# Editing a nanobody against flavin reductase

Our target is flavin reductase from Pseudomonadota: MPELNPAEFRHAASRFTTGVTVITSLARNKEIIGMTANSFMTVSLSPPTVLVSVMNGRTLNAIEHSGKFAINVLPAAAKDISNHFAGRPVPGLTPDFAKSRGMPKLKEAIAYFDCRIEKFIQVADHTLLVAKVNDCCYKDVEDPLIFFSSQYHSLNAEI

Our starting nanobody, numbered sequentially along the chain: QVQLVESGGGLVQAGGSLRLSCAASGFTYDNLFMWWYRQAPGKEREWVAAINTGSGDTWYADSVKGRFTISRDNAKNTVYLQMNSLKPEDTAVYYCNVSNADVNFPYFSYWGQGTQVTVSA

Predicted starting complex, target first:
């Protein structure tokens, strides 16, 4: 059978709208490290369980070592933070972190989940991080950053 | 700053060969998809070939299979398109594109300026 064209697969996947998160952890040297991801999903209320799919890289290596990470859901205004953690550093941008007993929390996050790994599941060039949530918090007043058609968006009017 | 620089285009007779280069800089990810597309005058841009620079996996459009080879030099952050047995219908502007290999979040997808390939009968 013909191999599926990766450009066609990527284009089809781009039709699915998501929020945007930054996955954060600590490297061995205590450096804050993170990556942008839109693969976040909730799995279970009891026990409180989440999943995220991540690629090989420095952030995954840190999480494999520590067994811990946080999920930071981004507001509409945080496009530059998303780009920074997506491998496109913005000159002069220094991400701002709140005090946290857990893994690093972005000050602008509209939701935060402090996570402990339950399972690593390797699937092709990604690893699924199944994790229990130790703590979470949220803000009600800010709109989320949205990703659709390979572009950032904000919410429009309620239908 | 992300930059892509294509080179190696030119005029060649049918049956000849060219090697295109795409030098990429400004990325912090280990795994990238690097793509070649082409656009002939009055036509839609079409995909030609792709490589995952981490795994080395390659993909080709049916119209170029067996004639074109995509390859990489990770030390130089450069991807090549070796084009053999060129035909007049291969005449187009060839574009390099780079994106992260994460199919769910191609947050950086950048295009080069393109390089002209002209194949004469």
């Amino acid at each position: 059978m013909p191999e599926l064209n990766p450009a066609e697969f990527r284009h089809a996947a781009s039709r699915f709208t998501t929020g945007v998160t930054v996955i954060t952890s600590l490297a061995r040297n205590k450096e804050i490290i993170g990556m942008t991801a839109n693969s976040f999903m909730t799995v279970s209320l009891s026990p409180p369980t989440v999943l995220v799919s991540v690629m090989n890289g420095r952030t995954l290596n840190a999480i494999e070592h520590s067994g811990k990470f946080a999920i930071n859901v981004l507001p509409a205004a945080a496009k530059d933070i998303s780009n920074h953690f997506a491998g496109r550093p913005v000159p002069g941008l220094t991400p701002d972190f709140a005090k946290s007993r857990g893994m690093p929390k972005l000050k602008e996050a509209i939701a935060y989940f402090d996570c402990r790994i339950e399972k690593f599941i390797q699937v092709a060039d990604h690893t699924l991080l199944v994790a229990k949530v130790n703590d979470c918090c949220y803000k009600d007043v800010e709109d989320p950053l949205i990703f659709f058609s390979s572009q950032y968006h904000s919410l429009n009017a309620e239908i | 700053q992300v930059q892509l620089v294509e080179s190696g285009g030119g005029l060649v007779q049918a049956g000849g060969s060219l090697r295109l280069s795409c030098a990429a800089s400004g990325f912090t990810y280990d795994n990238l998809f690097m793509w070649w597309y082409r656009q002939a005058p009055g036509k839609e841009r079409e995909w030609v070939a792709a490589i995952n620079t981490g795994s080395g996996d390659t993909w080709y459009a049916d119209s170029v299979k067996g004639r074109f080879t995509i390859s990489r030099d990770n030390a130089k952050n450069t991807v090549y398109l070796q084009m053999n047995s060129l035909k007049p219908e291969d005449t187009a502007v060839y574009y390099c594109n780079v994106s992260n290999a994460d199919v769910n979040f191609p947050y950086f997808s950048y295009w080069g300026q393109g390089t002209q390939v002209t194949v004469s009968a």

Every structure and binding effect here is a computational prediction, with no experimental measurement behind it.

## G26S/S99Y/N100R/A101V

We begin with one edit in CDR1 and three in CDR3. The starting nanobody has no reliable pose, so we cannot say what the old residues touch.

The variant's predicted grip on the target loosens. It finds no dependable pose either, leaving no contacts to explain why. We keep the starting sequence.

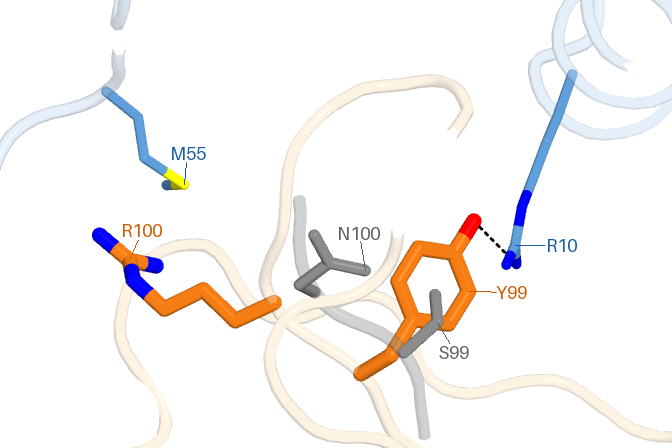
Binder edits N100R and S99Y near target Arg10 and Met55, with old side chains gray, new ones orange and target residues blue. These views use one predicted model apiece and draw its polar contacts as dashes; the text follows the consensus of the predictions, so the two can differ.

## S99V/F105R/Y107W/F108I

These four edits all fall in CDR3, again at positions with no assignable contacts.

The binding prediction improves, and a pose emerges. Val99 packs against target Arg10, Arg105 against target Ala86, and Trp107 against target Arg88, while Ile108 meets target Arg88, Gln151 and Tyr152. Arginine's long stem offers a surface for nonpolar packing, which may explain the gain, though no single edit can take the credit. This becomes our parent sequence.

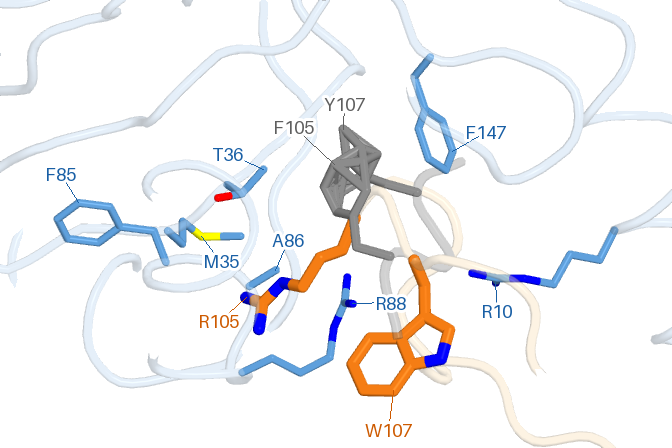
F105R and Y107W with target Arg10, Ala86, Arg88 and Phe147.

## D102P/P106D/I108K/S109R

In CDR3, Asp102 packs on target Met55 and hydrogen-bonds to target His126. Pro106 rests against target Val20, Thr36, Ala37, Asn38 and Phe147. Ile108 has the contacts we just saw, and Ser109 bonds backbone to backbone with target Ser150.

The parent sequence is predicted to be by far the better binder. The variant has no trustworthy pose. Placing charges at two packing positions is a plausible cause, but the four edits cannot be separated.

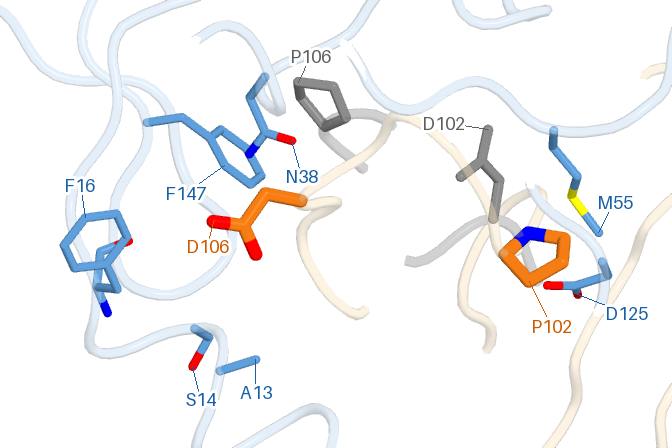
P106D and D102P, laid onto the parent sequence's pose, with target Asn38, Met55 and Phe147.

## D102N/N104D/P106V/I108F

We revisit positions 102, 106 and 108, and add Asn104. This CDR3 residue shares a backbone hydrogen bond with target Asn38, bonds to target Ser53 and His126, and packs on target Ser39 and His126.

The computed call is much worse, and the pose becomes uncertain. Aspartate lacks asparagine's side-chain hydrogen-bond donor and valine lacks proline's ring; either loss could contribute.

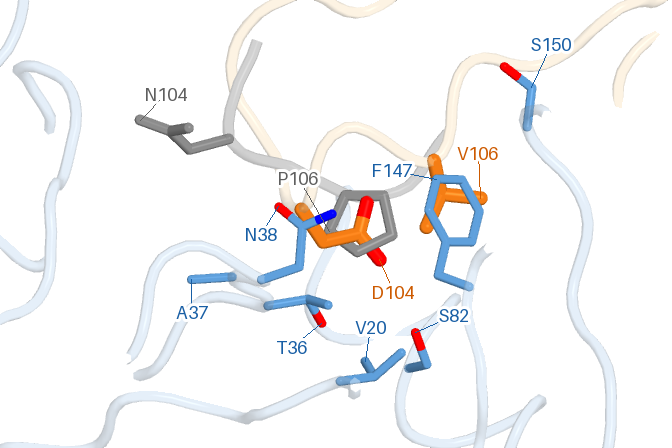
N104D and P106V, laid onto the parent sequence's pose, with target Val20, Asn38 and Phe147.

## P106K

Here only Pro106 changes, the binder residue nestled against target Val20, Thr36, Ala37, Asn38 and Phe147.

Predicted affinity goes down sharply, and no reliable pose remains. This largely nonpolar patch probably suits a compact ring better than a long, charged chain, and proline may also hold CDR3 in shape.

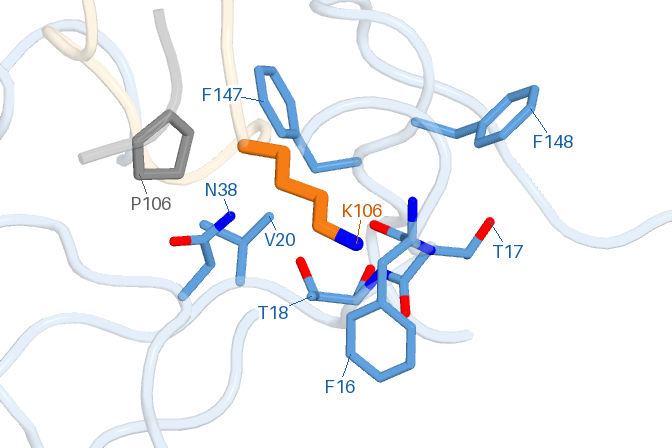
P106K, laid onto the parent sequence's pose, with target Val20, Asn38 and Phe147.

## G26E/W59F/D102S/R105F

Gly26 in CDR1 has no steady contact. Trp59 in CDR2 hydrogen-bonds to target Glu3 and packs on target Glu3 and Pro6. Asp102 meets target Met55 and His126, and Arg105 lies against target Ala86.

The modelled grip loosens greatly, with no dependable pose. Phenylalanine cannot donate tryptophan's hydrogen bond, and position 105 reverts to its starting residue. Both are suspects, but neither is isolated.

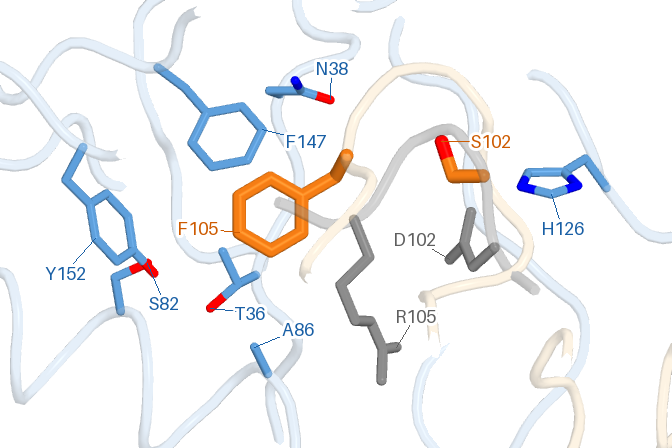
R105F and D102S with target Ala86, His126 and Phe147.

## V103I

Val103 in CDR3 only grazes target Phe9, Arg10, Asn38 and His126. Isoleucine adds one carbon.

The binding prediction strengthens relative to the parent sequence. Ile103 packs on target Arg10, although binder Asn104 stops packing on target His126. The extra reach probably fills space beside the target's helix. We carry V103I forward.

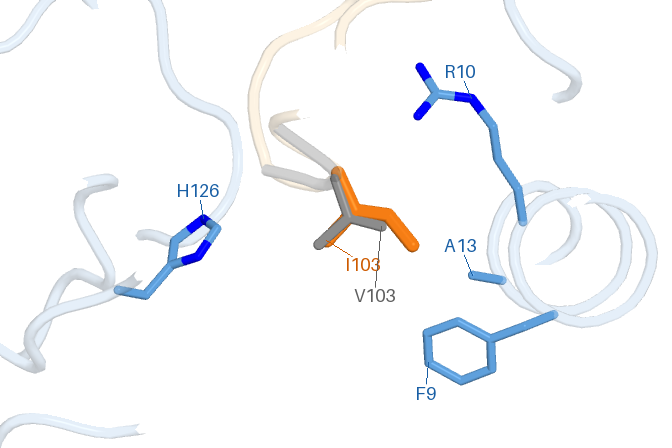
V103I with target Phe9, Arg10, Ala13 and His126.

## N100P

Asn100, also in CDR3, hydrogen-bonds to target Arg10 through its backbone.

This variant is expected to outperform the parent sequence. Pro100 keeps that bond and adds packing on Arg10. Elsewhere, binder Thr28 now packs on target Pro89, and binder Arg105 bonds to the backbone of target Ala86. Proline may stiffen the loop in a useful shape while supplying nonpolar surface. N100P joins the parent sequence.

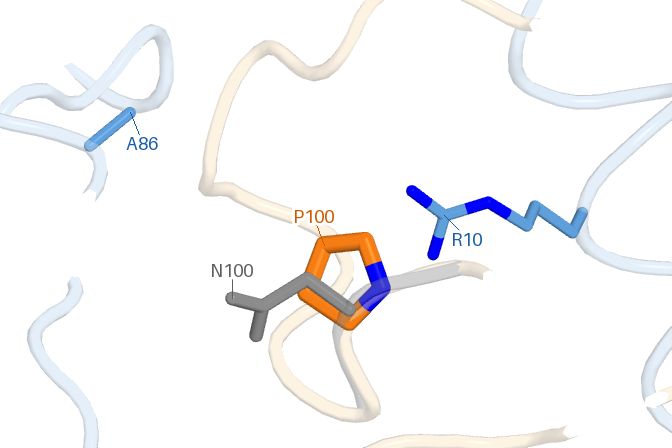
N100P with target Arg10 and Ala86.

## W107H

Trp107 in CDR3 lies against target Arg88. Histidine offers a smaller, more polar ring.

The prediction comes out worse. His107 only brushes target Arg10, Arg88, Phe147 and Ser150. Binder Tyr29 gains contacts with target Gly87 and Arg88, but Ile103 loses the packing it now has on target Phe9, and Arg105 loses its bond to target Ala86. Tryptophan's broad face probably covers the arginine better.

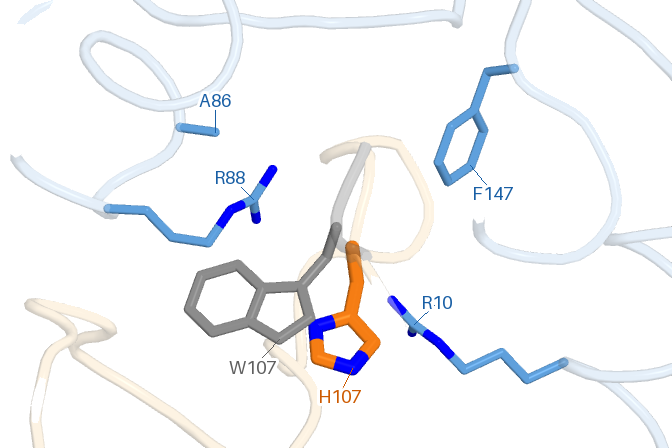
W107H with target Arg10, Ala86, Arg88 and Phe147.

## Y29P/N31G/D102S/S109A

In CDR1, Tyr29 shares a backbone hydrogen bond with target Gly87, and Asn31 skims target Met55. In CDR3, Asp102 meets target Met55 and His126, and Ser109 bonds to the backbone of target Ser150.

Predicted affinity falls steeply. Ser102 preserves both of aspartate's contacts, but Pro29 and Gly31 have no steady partner, Ala109 hardly reaches target Ser150, and binder Thr28 leaves target Pro89. Proline has no backbone NH and restricts the chain, so it may dislodge CDR1, though it is only one of four edits.

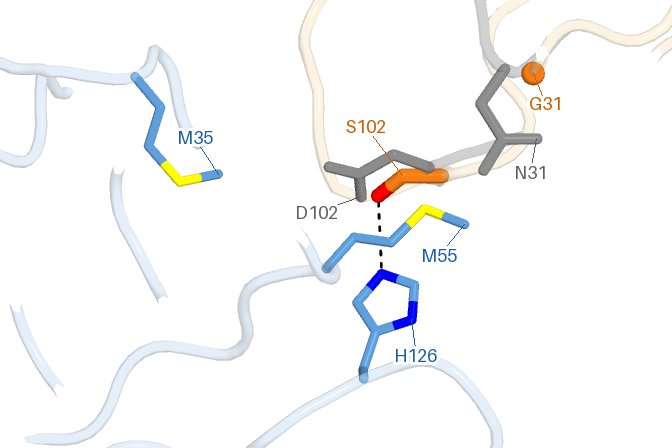
D102S and N31G with target Met35, Met55 and His126.

## L32Y/V99F/R105S/W107Y

Leu32 in CDR1 has no lasting contact. Val99 packs on target Arg10, Arg105 packs on and bonds to target Ala86, and Trp107 lies on target Arg88.

The computed grip loosens. Tyr32 still lacks a partner, and Phe99 stays on target Arg10. Ser105 now makes a backbone bond to Arg10, while Tyr107 packs on target Arg10 and Ser150. Binder Tyr29 gains contacts with target Gly87 and Arg88, which apparently do not make up for CDR3's lost contacts at 105 and 107.

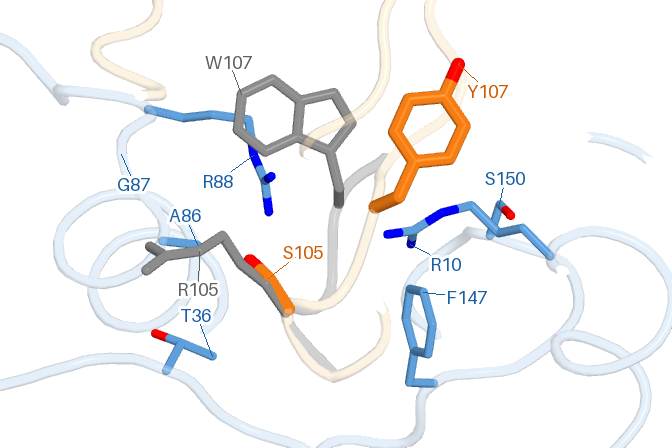
R105S and W107Y with target Arg10, Ala86, Arg88 and Ser150.

## R105G

Now we remove just the side chain of Arg105, which packs on target Ala86 and bonds to its backbone.

Predicted binding is much weaker than for the parent sequence. Gly105 makes only glancing contact with target Thr36, Ala37, Asn38 and Phe147. Binder Trp107 shifts from target Arg88 to Arg10, Pro106 loses target Asn38, and framework Trp47 loses target Ala7, though binder Tyr29 picks up target Ala86 and Arg88. Arginine probably anchors the loop, while glycine lets it wander.

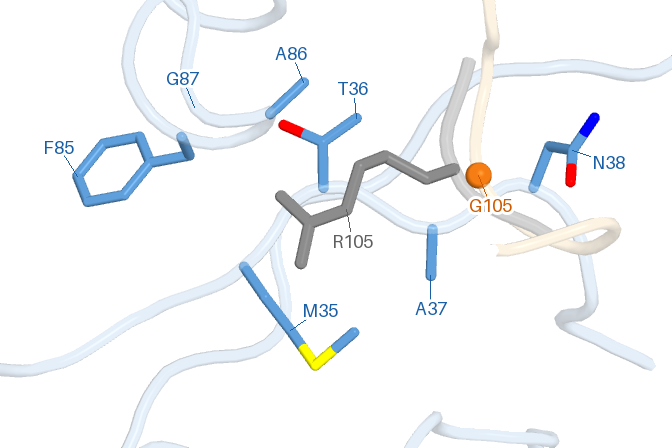
R105G with target Thr36, Ala37, Asn38 and Ala86.

## Y29F/V99S/I103V/P106A

Tyr29 bonds to the backbone of target Gly87, Val99 packs on target Arg10, and Ile103 on target Phe9. Pro106 sits against target Thr36, Ala37, Asn38 and Phe147.

The parent sequence is expected to bind far better, and the variant has no reliable pose. Every edit trims a side chain, so lost packing is a reasonable guess, though we cannot apportion it.

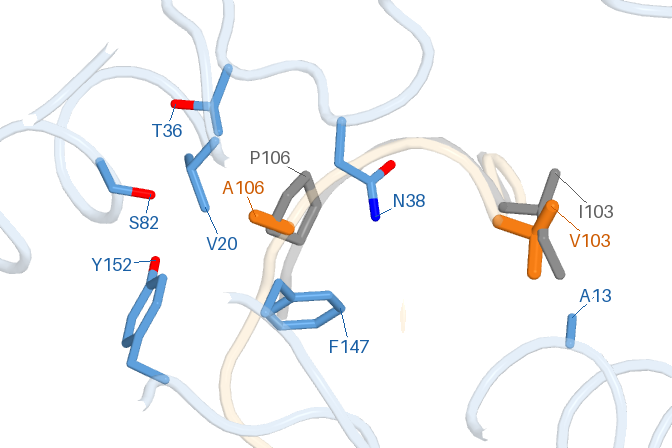
P106A and I103V with target Ala13, Thr36, Asn38 and Phe147.

## I108H

Ile108 in CDR3 packs against target Arg88, Gln151 and Tyr152.

The computed call is about even. His108 keeps the packing on Gln151 and Tyr152 and meets Arg88 through a backbone hydrogen bond. Binder Tyr37 gains packing and a bond with target His11, while Ile103 loses target Phe9. These changes seem to cancel, and we keep isoleucine.

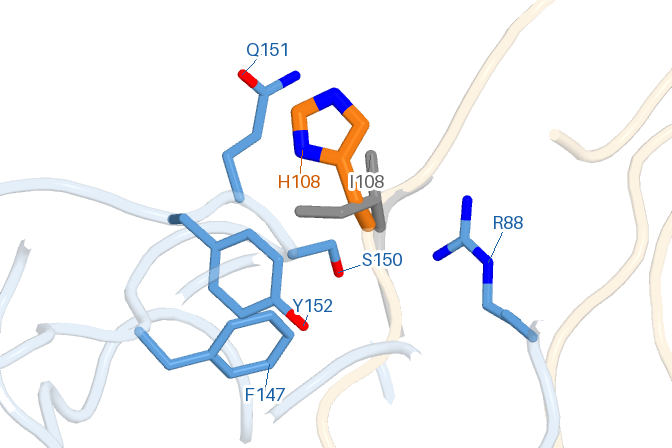
I108H with target Arg88, Gln151 and Tyr152.

## P106N

We return to Pro106, with its contacts to target Thr36, Ala37, Asn38 and Phe147, and substitute a small, neutral amide.

Predicted affinity drops a long way, and the model cannot settle on a pose. Since asparagine is uncharged, charge alone is unlikely to explain the earlier lysine result. The ring's shape and backbone constraint probably matter.

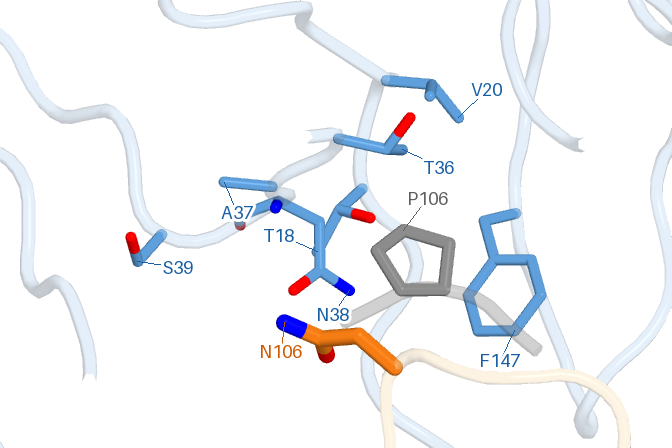
P106N, laid onto the parent sequence's pose, with target Thr36, Ala37, Asn38 and Phe147.

## S109V

Ser109 in CDR3 shares a backbone hydrogen bond with target Ser150.

The modelled grip neither tightens nor loosens appreciably. Val109 packs on Ser150 in place of that bond, apparently an even trade. Serine stays in the parent sequence.

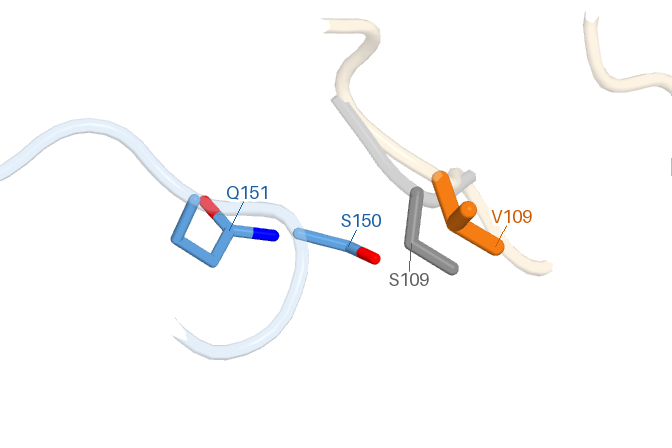
S109V with target Ser150 and Gln151.

## G26D/Y29W/N31Y/P106L

In CDR1, Gly26 grazes target Arg88 and Pro89, Tyr29 bonds to target Gly87, and Asn31 brushes target Met55. Pro106 occupies its patch beside target Phe147.

The binding prediction weakens greatly, and no dependable pose is found. Leucine is nonpolar but cannot constrain the backbone as proline does. That fits the other edits at 106, although the CDR1 changes may contribute.

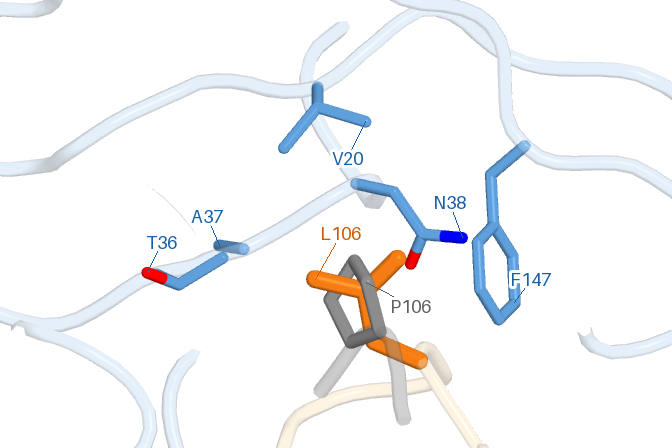
P106L with target Val20, Thr36, Ala37, Asn38 and Phe147.

## N31M

Asn31 in CDR1 makes only light contact with target Met55.

This variant is predicted to roughly match the parent sequence. Met31 does pack on Met55, as two flexible nonpolar chains readily can, but the contact seems to add little. We keep asparagine.

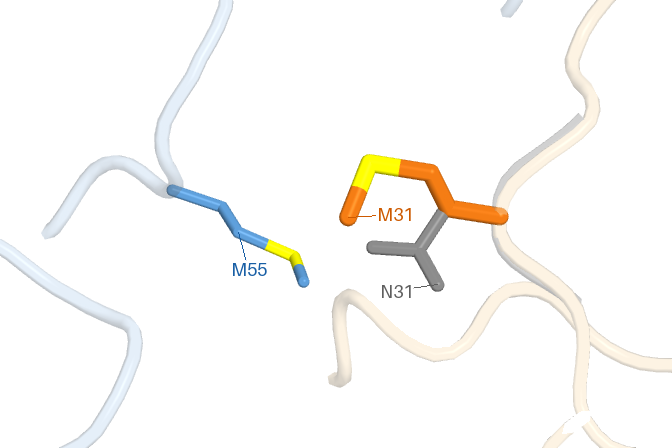
N31M with target Met55.

## What this target wants from a binder

Our best design carries S99V/N100P/V103I/F105R/Y107W/F108I: QVQLVESGGGLVQAGGSLRLSCAASGFTYDNLFMWWYRQAPGKEREWVAAINTGSGDTWYADSVKGRFTISRDNAKNTVYLQMNSLKPEDTAVYYCNVVPADINRPWISYWGQGTQVTVSA

It is predicted to bind far better than the starting nanobody, with moderate confidence in the interface.

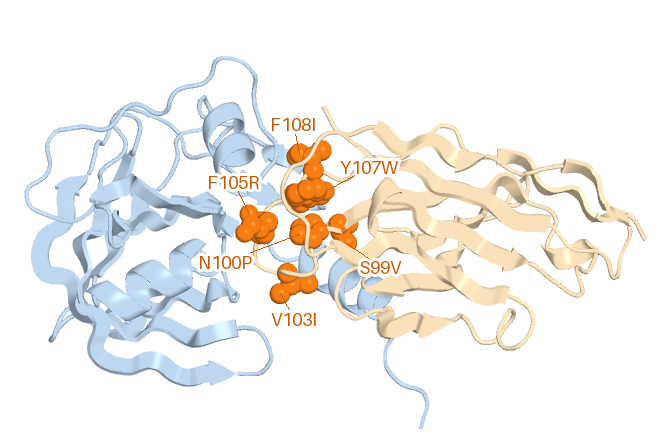
The final complex, with the target pale blue, the binder pale orange and side chains that differ from the start as orange spheres.

The predictions favor an interface carried by CDR3. Against the target helix bearing Phe9 and Arg10, they favor nonpolar side chains: Val99, Pro100 and Ile103. They favor proline at 106 beside target Phe147, arginine at 105 reaching the backbone of target Ala86, and tryptophan's broad ring at 107 on target Arg88.

Binder Asp102 and Asn104 supply hydrogen bonds to target His126, with Asn104 also holding target Asn38 and Ser53. Around them, binder Thr28 and Tyr29 bond to target Gly87, while Phe33, Trp35, Trp47 and Trp59 lie against the target's N-terminal stretch. None of these was edited alone, so their individual worth is uncertain.

There is some latitude at binder positions 31, 108 and 109, where methionine, histidine and valine respectively leave predicted binding about the same. The predictions argue against shrinking Arg105 or Trp107, and most consistently against replacing Pro106: every variant that does so loses its reliable pose.